The target is the TATA-box-binding protein of a Euryarchaeota archaeon, or possibly one domain of it. The site is a group of strands and neighbouring loops that mixes hydrophobic and charged side chains. The binder is a nanobody, numbered sequentially along its chain. All structures and binding effects here are computed; none is measured.

Target: MSDEGLKSENGEMLAEFSLGKAVLLELANERFNDINLDNNINALRIDAKRHECRIILFSNGKGIVLGQKSRKVIELAVSYWKNLLEKEGTLA

Starting nanobody: EVQLQESGGGLVQAGGSLRLSCAASGSSLSNYDAGWYRQAPGKQREVVAVISYDGTTYYVDSVKGRFTISRDNAKNTVYLQMNSLKPEDTAVYYCNVWKYYGKLTSEWGKGTLVTVSS

Round 1. In the binder's CDR3, Tyr100 rests against target Ile46, Asp47 and Arg54 and hydrogen-bonds to the backbone of target Arg45 and Ile46. How does Tyr100→Phe fare against the starting design?

Result: It is predicted to fare better and is carried forward. Phe100 loses the hydrogen bonds but packs against all four residues, suggesting that the ring matters more than its hydroxyl.

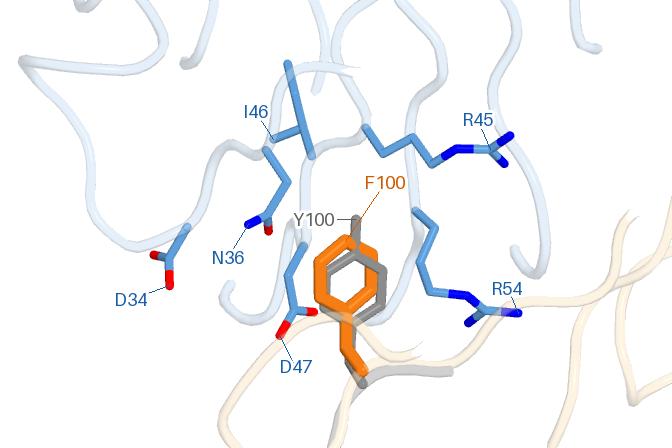
Tyr100→Phe near target Arg45, Ile46, Asp47 and Arg54, with the old side chain gray, the new one orange and target residues blue. The close-ups each come from a single predicted structure, whose polar contacts are dashed; the discussion ignores those that don't recur across predictions.

Round 2. Binder Asp33, in CDR1, forms a salt bridge with target Arg54 and touches Leu66. Binder Thr57, in CDR2, has no stable contact, while Leu104, in CDR3, meets target Asn36 and Arg45. Do Asp33→Ile, Thr57→Tyr and Leu104→Val raise, lower or preserve binding?

Result: They lower predicted binding sharply, leaving no reliable pose. Losing the salt bridge is one plausible cause.

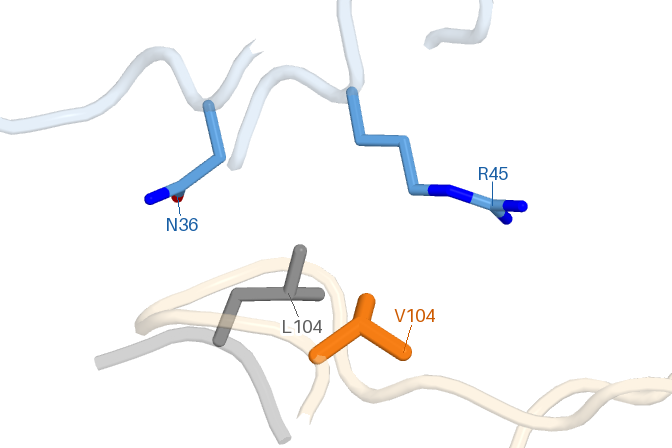
Leu104→Val near target Asn36 and Arg45, overlaid on the earlier pose.

Round 3. Binder Tyr58, in CDR2, lies against target Ala15, Glu16 and Ile64. Binder Leu104 meets target Asn36 and Arg45, and nearby Ser106 has no lasting partner. Do Tyr58→Val, Leu104→Tyr and Ser106→Asn improve recognition?

Result: Yes, predicted recognition improves, and all three are kept. Val58 touches only target Ile64, and Tyr104 only Asn36. Binder Asn106 and Trp108 gain hydrogen bonds to target Asp38, which may help, though no substitution can be credited alone.

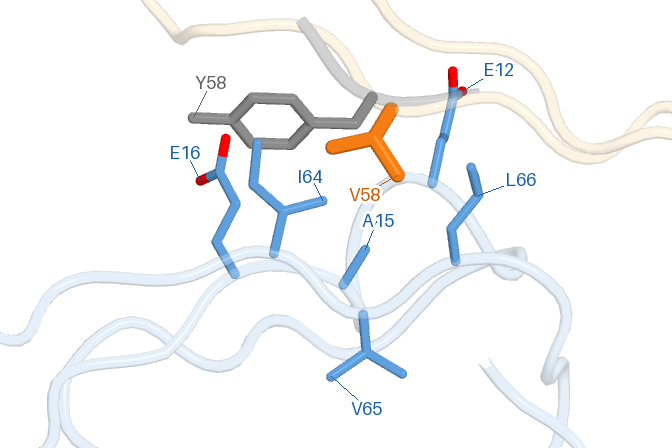
Tyr58→Val near target Ala15, Glu16 and Ile64.

Round 4. Binder Tyr59, in CDR2, only grazes target Glu12 and Glu16. What does Tyr59→Phe do to predicted affinity?

Result: Predicted affinity holds about steady, and the change is not kept. Phe59 touches target Leu6, but this peripheral contact apparently adds little.

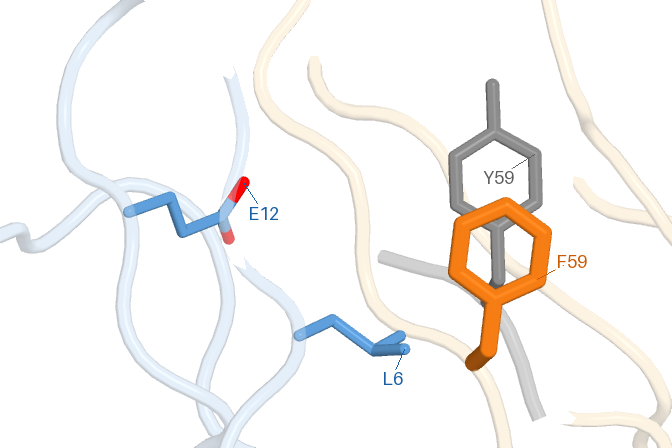
Tyr59→Phe near target Leu6 and Glu12.

Round 5. Binder Asp33 pairs with target Arg54 and, like Ser52 in CDR2, touches target Leu66. Binder Tyr59 makes only glancing contact. With Asp33→Val, Ser52→Thr and Tyr59→His, is binding more or less avid?

Result: It is predicted to be far less avid, with no dependable pose. Valine cannot form the salt bridge, and threonine's branch may crowd position 52.

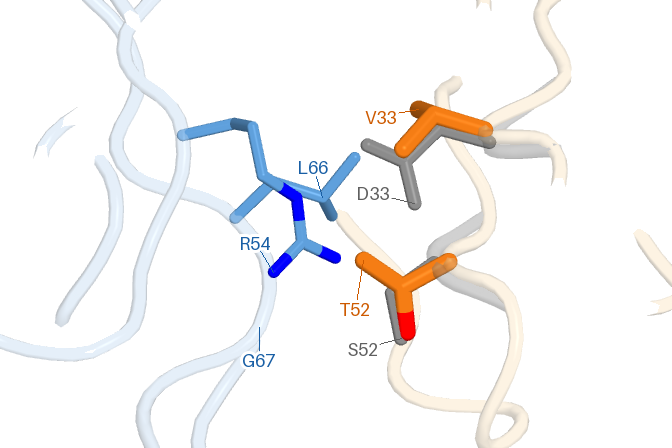
Ser52→Thr and Asp33→Val near target Arg54 and Leu66, overlaid on the earlier pose.

Round 6. Binder Asp54, in CDR2, just brushes target Gly67. Does Asp54→Arg do anything to binding?

Result: Yes, it weakens predicted binding. The pose shifts, and binder Ser52 and Thr56 hydrogen-bond to target Glu12. The new arginine lies near target Lys69, so repulsion may contribute in this pose.

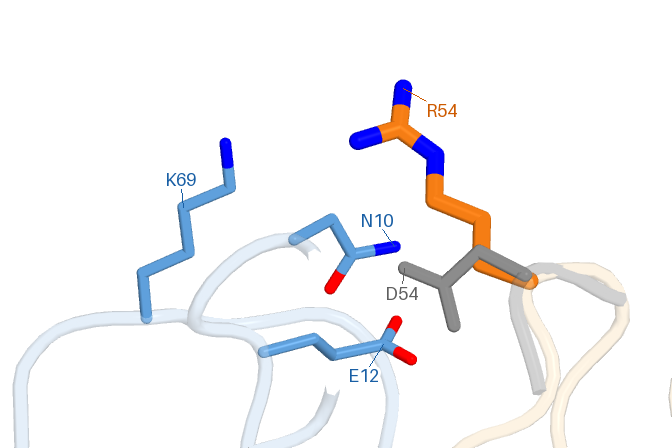
Asp54→Arg near target Glu12 and Lys69, with the old binder overlaid on the new pose.

Round 7. Binder Thr57 skims target Gly11 and Glu12, Phe100 covers target Arg45, Ile46, Asp47 and Arg54, and Tyr104 meets target Asn36. How do Thr57→Ile, Phe100→Asn and Tyr104→Phe fare against the best design so far?

Result: They are predicted to fare worse. Ile57 finds no stable partner, Phe104 adds target Arg45, and Asn100 retains only target Asp47. Losing the broad ring at 100 is a likely cost.

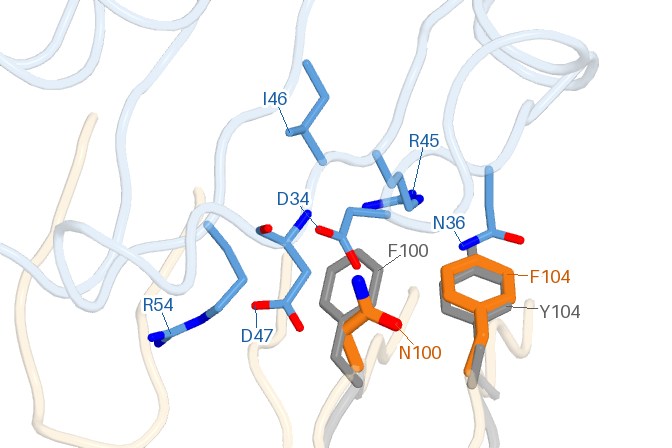
Phe100→Asn and Tyr104→Phe near target Asn36, Arg45 and Asp47.

Round 8. Binder Tyr53, in CDR2, leans on target Arg54. Does Tyr53→Ser raise, lower or preserve binding?

Result: It roughly preserves predicted binding and is not adopted. Serine scarcely reaches the arginine, so this ring appears dispensable.

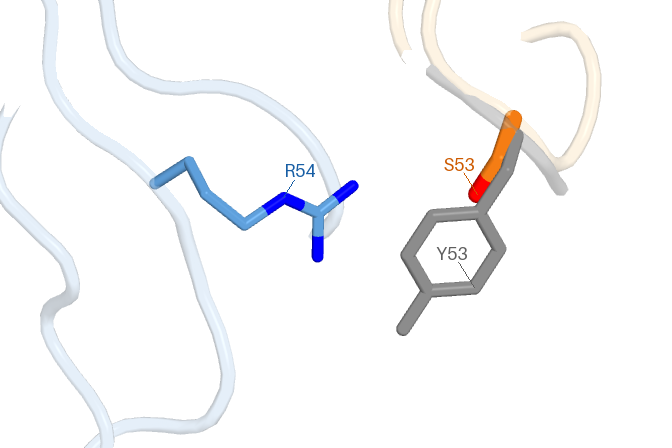
Tyr53→Ser near target Arg54.

Round 9. Binder Asp54 brushes target Gly67, Val58 touches target Ile64, and Asn106 hydrogen-bonds to target Asp38. Do Asp54→Arg, Val58→Leu and Asn106→Asp improve recognition?

Result: No, predicted recognition is about unchanged, and none is kept. The new arginine meets target Glu12, and Leu58 spans target Leu14, Ala15, Glu16 and Ile64. Asp106 forms a salt bridge with target Arg45 but sits near the like-charged Asp38. Gains and costs may cancel.

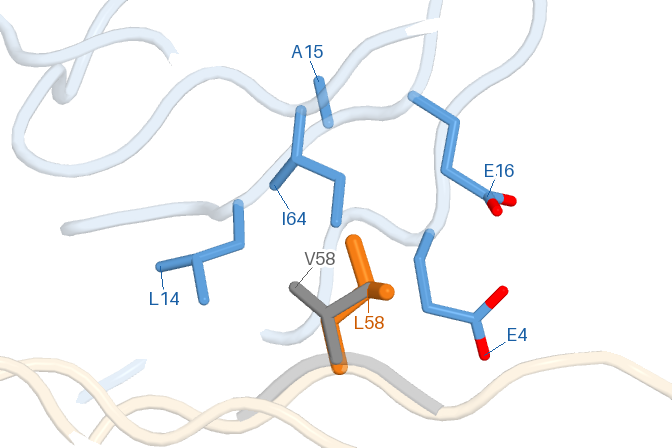
Val58→Leu near target Leu14, Ala15, Glu16 and Ile64, with the old binder overlaid on the new pose.

Round 10. Binder Asp33 pairs with target Arg54, Ser52 touches target Leu66, and Phe100 covers the patch around target Ile46. What do Asp33→Gln, Ser52→Asn and Phe100→Thr do to predicted affinity?

Result: Predicted affinity falls steeply, and no convincing pose emerges. A charge and a ring disappear while position 52 grows, and any of these could be responsible.

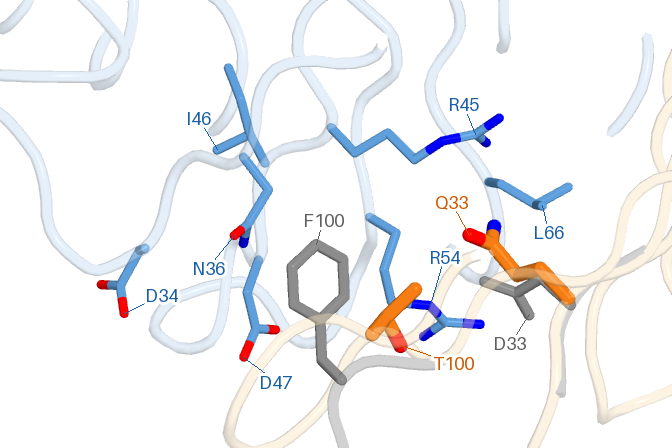
Phe100→Thr and Asp33→Gln near target Ile46, Arg54 and Leu66, overlaid on the earlier pose.

Round 11. Binder Ser52 sits against target Leu66. Does the Ser52→Ile variant bind more or less avidly?

Result: Far less avidly, by prediction. The pose shifts, and Ile52 only grazes target Arg54 and Gly67. Binder Asp33, Val47 and Val58 lose their contacts with target Leu66, Phe58 and Ile64, respectively. Despite its hydrophobic neighbour, this position seems to lack room for a larger side chain.

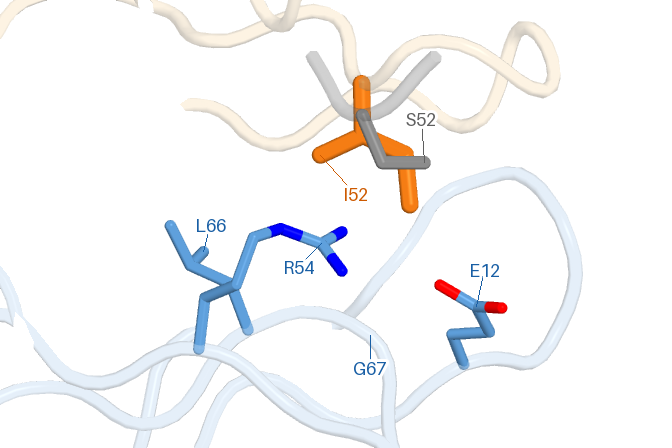
Ser52→Ile near target Arg54, Leu66 and Gly67.

Round 12. Binder Ser52 touches target Leu66, Trp98 in CDR3 spans target Arg45, Ile56 and Leu66, and Asn106 hydrogen-bonds to target Asp38. Do Ser52→Gln, Trp98→Phe and Asn106→Lys do anything to binding?

Result: Yes, they greatly weaken predicted binding, and the pose becomes uncertain. Crowding at 52, a smaller ring at 98 and a positive charge near target Arg45 are all possible causes.

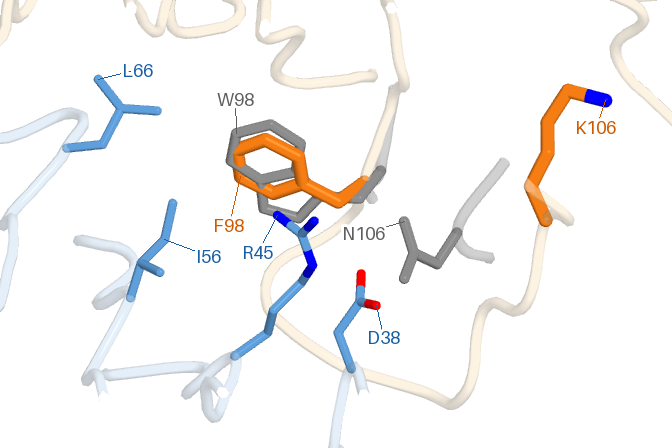
Trp98→Phe and Asn106→Lys near target Asp38, Arg45, Ile56 and Leu66, overlaid on the earlier pose.

Round 13. Binder Tyr53 leans on target Arg54, Asp54 brushes target Gly67, and Tyr104 meets target Asn36. How do Tyr53→Asp, Asp54→Gln and Tyr104→Asn fare?

Result: They are predicted to fare far worse. In a shifted pose, Asp53 forms a salt bridge with target Arg54, Gln54 makes a backbone hydrogen bond to target Asn10, and Asn104 bonds to target Asn36. These links may not repay the lost packing on target Ile64 and Leu66.

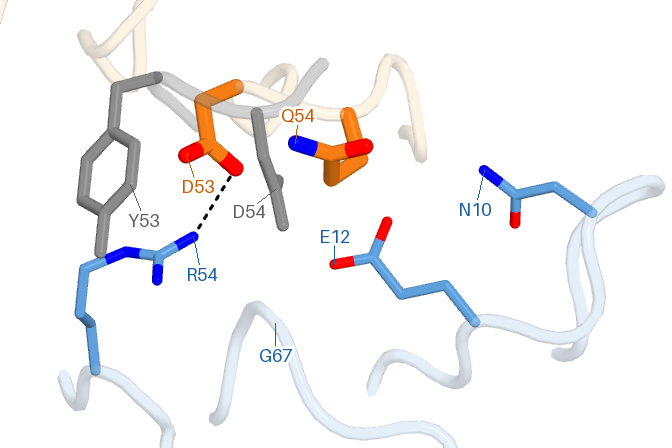
Tyr53→Asp and Asp54→Gln near target Asn10, Arg54 and Gly67.

Round 14. Binder Tyr104 rests on target Asn36. Does Tyr104→Lys raise, lower or preserve binding?

Result: It lowers predicted binding greatly. Lys104 still touches Asn36 and adds a hydrogen bond to the backbone of target Asn33, so contacts alone do not explain the drop. A positive charge may be unwelcome near target Arg45.

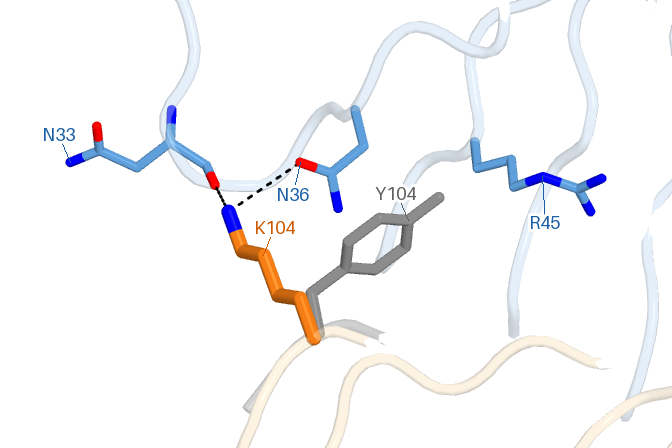
Tyr104→Lys near target Asn33, Asn36 and Arg45.

Round 15. Binder Phe100 covers target Arg45, Ile46, Asp47 and Arg54. Does the reversal Phe100→Tyr improve recognition?

Result: No, predicted recognition is about the same, and phenylalanine stays. Tyr100 hydrogen-bonds to target Asp34, Asn36 and Arg45, mostly through their backbone, but leaves Arg54. Phenylalanine's earlier advantage seems to depend on the surrounding sequence.

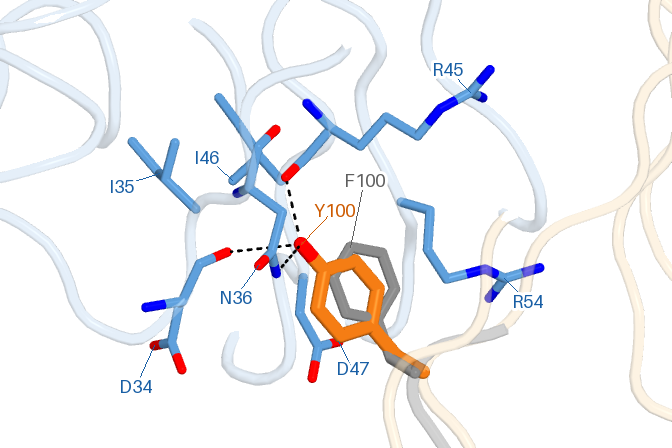
Phe100→Tyr near target Asp34, Asn36, Arg45 and Arg54.

Round 16. Binder Asp54 brushes target Gly67, Thr56 in CDR2 skims target Leu66 and Lys69, and Val58 touches target Ile64. What do Asp54→Arg, Thr56→Ala and Val58→Leu do to predicted affinity?

Result: Predicted affinity rises, and all three are kept. The pose shifts: Ala56 nestles against target Ser8, Glu12 and Leu14, and Leu58 covers target Leu14, Ala15, Glu16 and Ile64. Binder Ser52 trades target Leu66 for a hydrogen bond to Glu12, which the new arginine only grazes. Closer packing may explain the gain. Unlike round 9, this variant has Ala56 and retains Asn106, and either difference could matter.

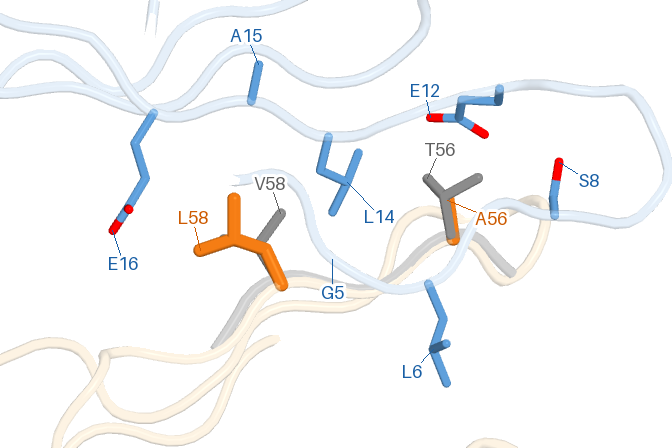
Val58→Leu and Thr56→Ala near target Ser8, Glu12, Leu14 and Glu16, with the old binder overlaid on the new pose.

The round 16 design is the best overall, predicted to bind far better than the start, with a confidently modelled interface. It carries Asp54→Arg, Thr56→Ala, Tyr58→Leu, Tyr100→Phe, Leu104→Tyr and Ser106→Asn.

Final nanobody: EVQLQESGGGLVQAGGSLRLSCAASGSSLSNYDAGWYRQAPGKQREVVAVISYRGATLYVDSVKGRFTISRDNAKNTVYLQMNSLKPEDTAVYYCNVWKFYGKYTNEWGKGTLVTVSS

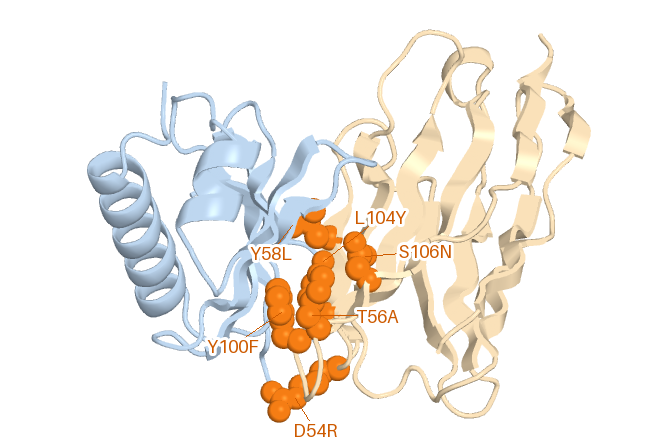
The final complex, with the target pale blue, the binder pale orange and side chains that differ from the start as orange spheres.

The predictions favor aromatic coverage from CDR3: Trp98 over target Arg45, Ile56 and Leu66, Phe or Tyr at 100 beside target Ile46, and Tyr104 on target Asn36. They also favor binder Asp33 opposite target Arg54 and a neutral hydrogen-bonding Asn106 between target Asp38 and Arg45. In CDR2, they favor a small Ser52, with Ala56 and Leu58 together against the patch around target Leu14. Binder positions 53 and 59 look more tolerant. The framework residues Tyr37, Arg45 and Trp108 cover target Ile41, and Val47 meets target Phe58, although none of these is varied.

The clearest things to avoid are bulk at binder position 52 and lysine at 104, and arginine at 54 is unfavorable on its own. Replacing Asp33, Trp98 or the ring at 100 also looks risky, though those changes only occur alongside others. Extra hydrogen bonds or salt bridges do not by themselves ensure better predicted binding.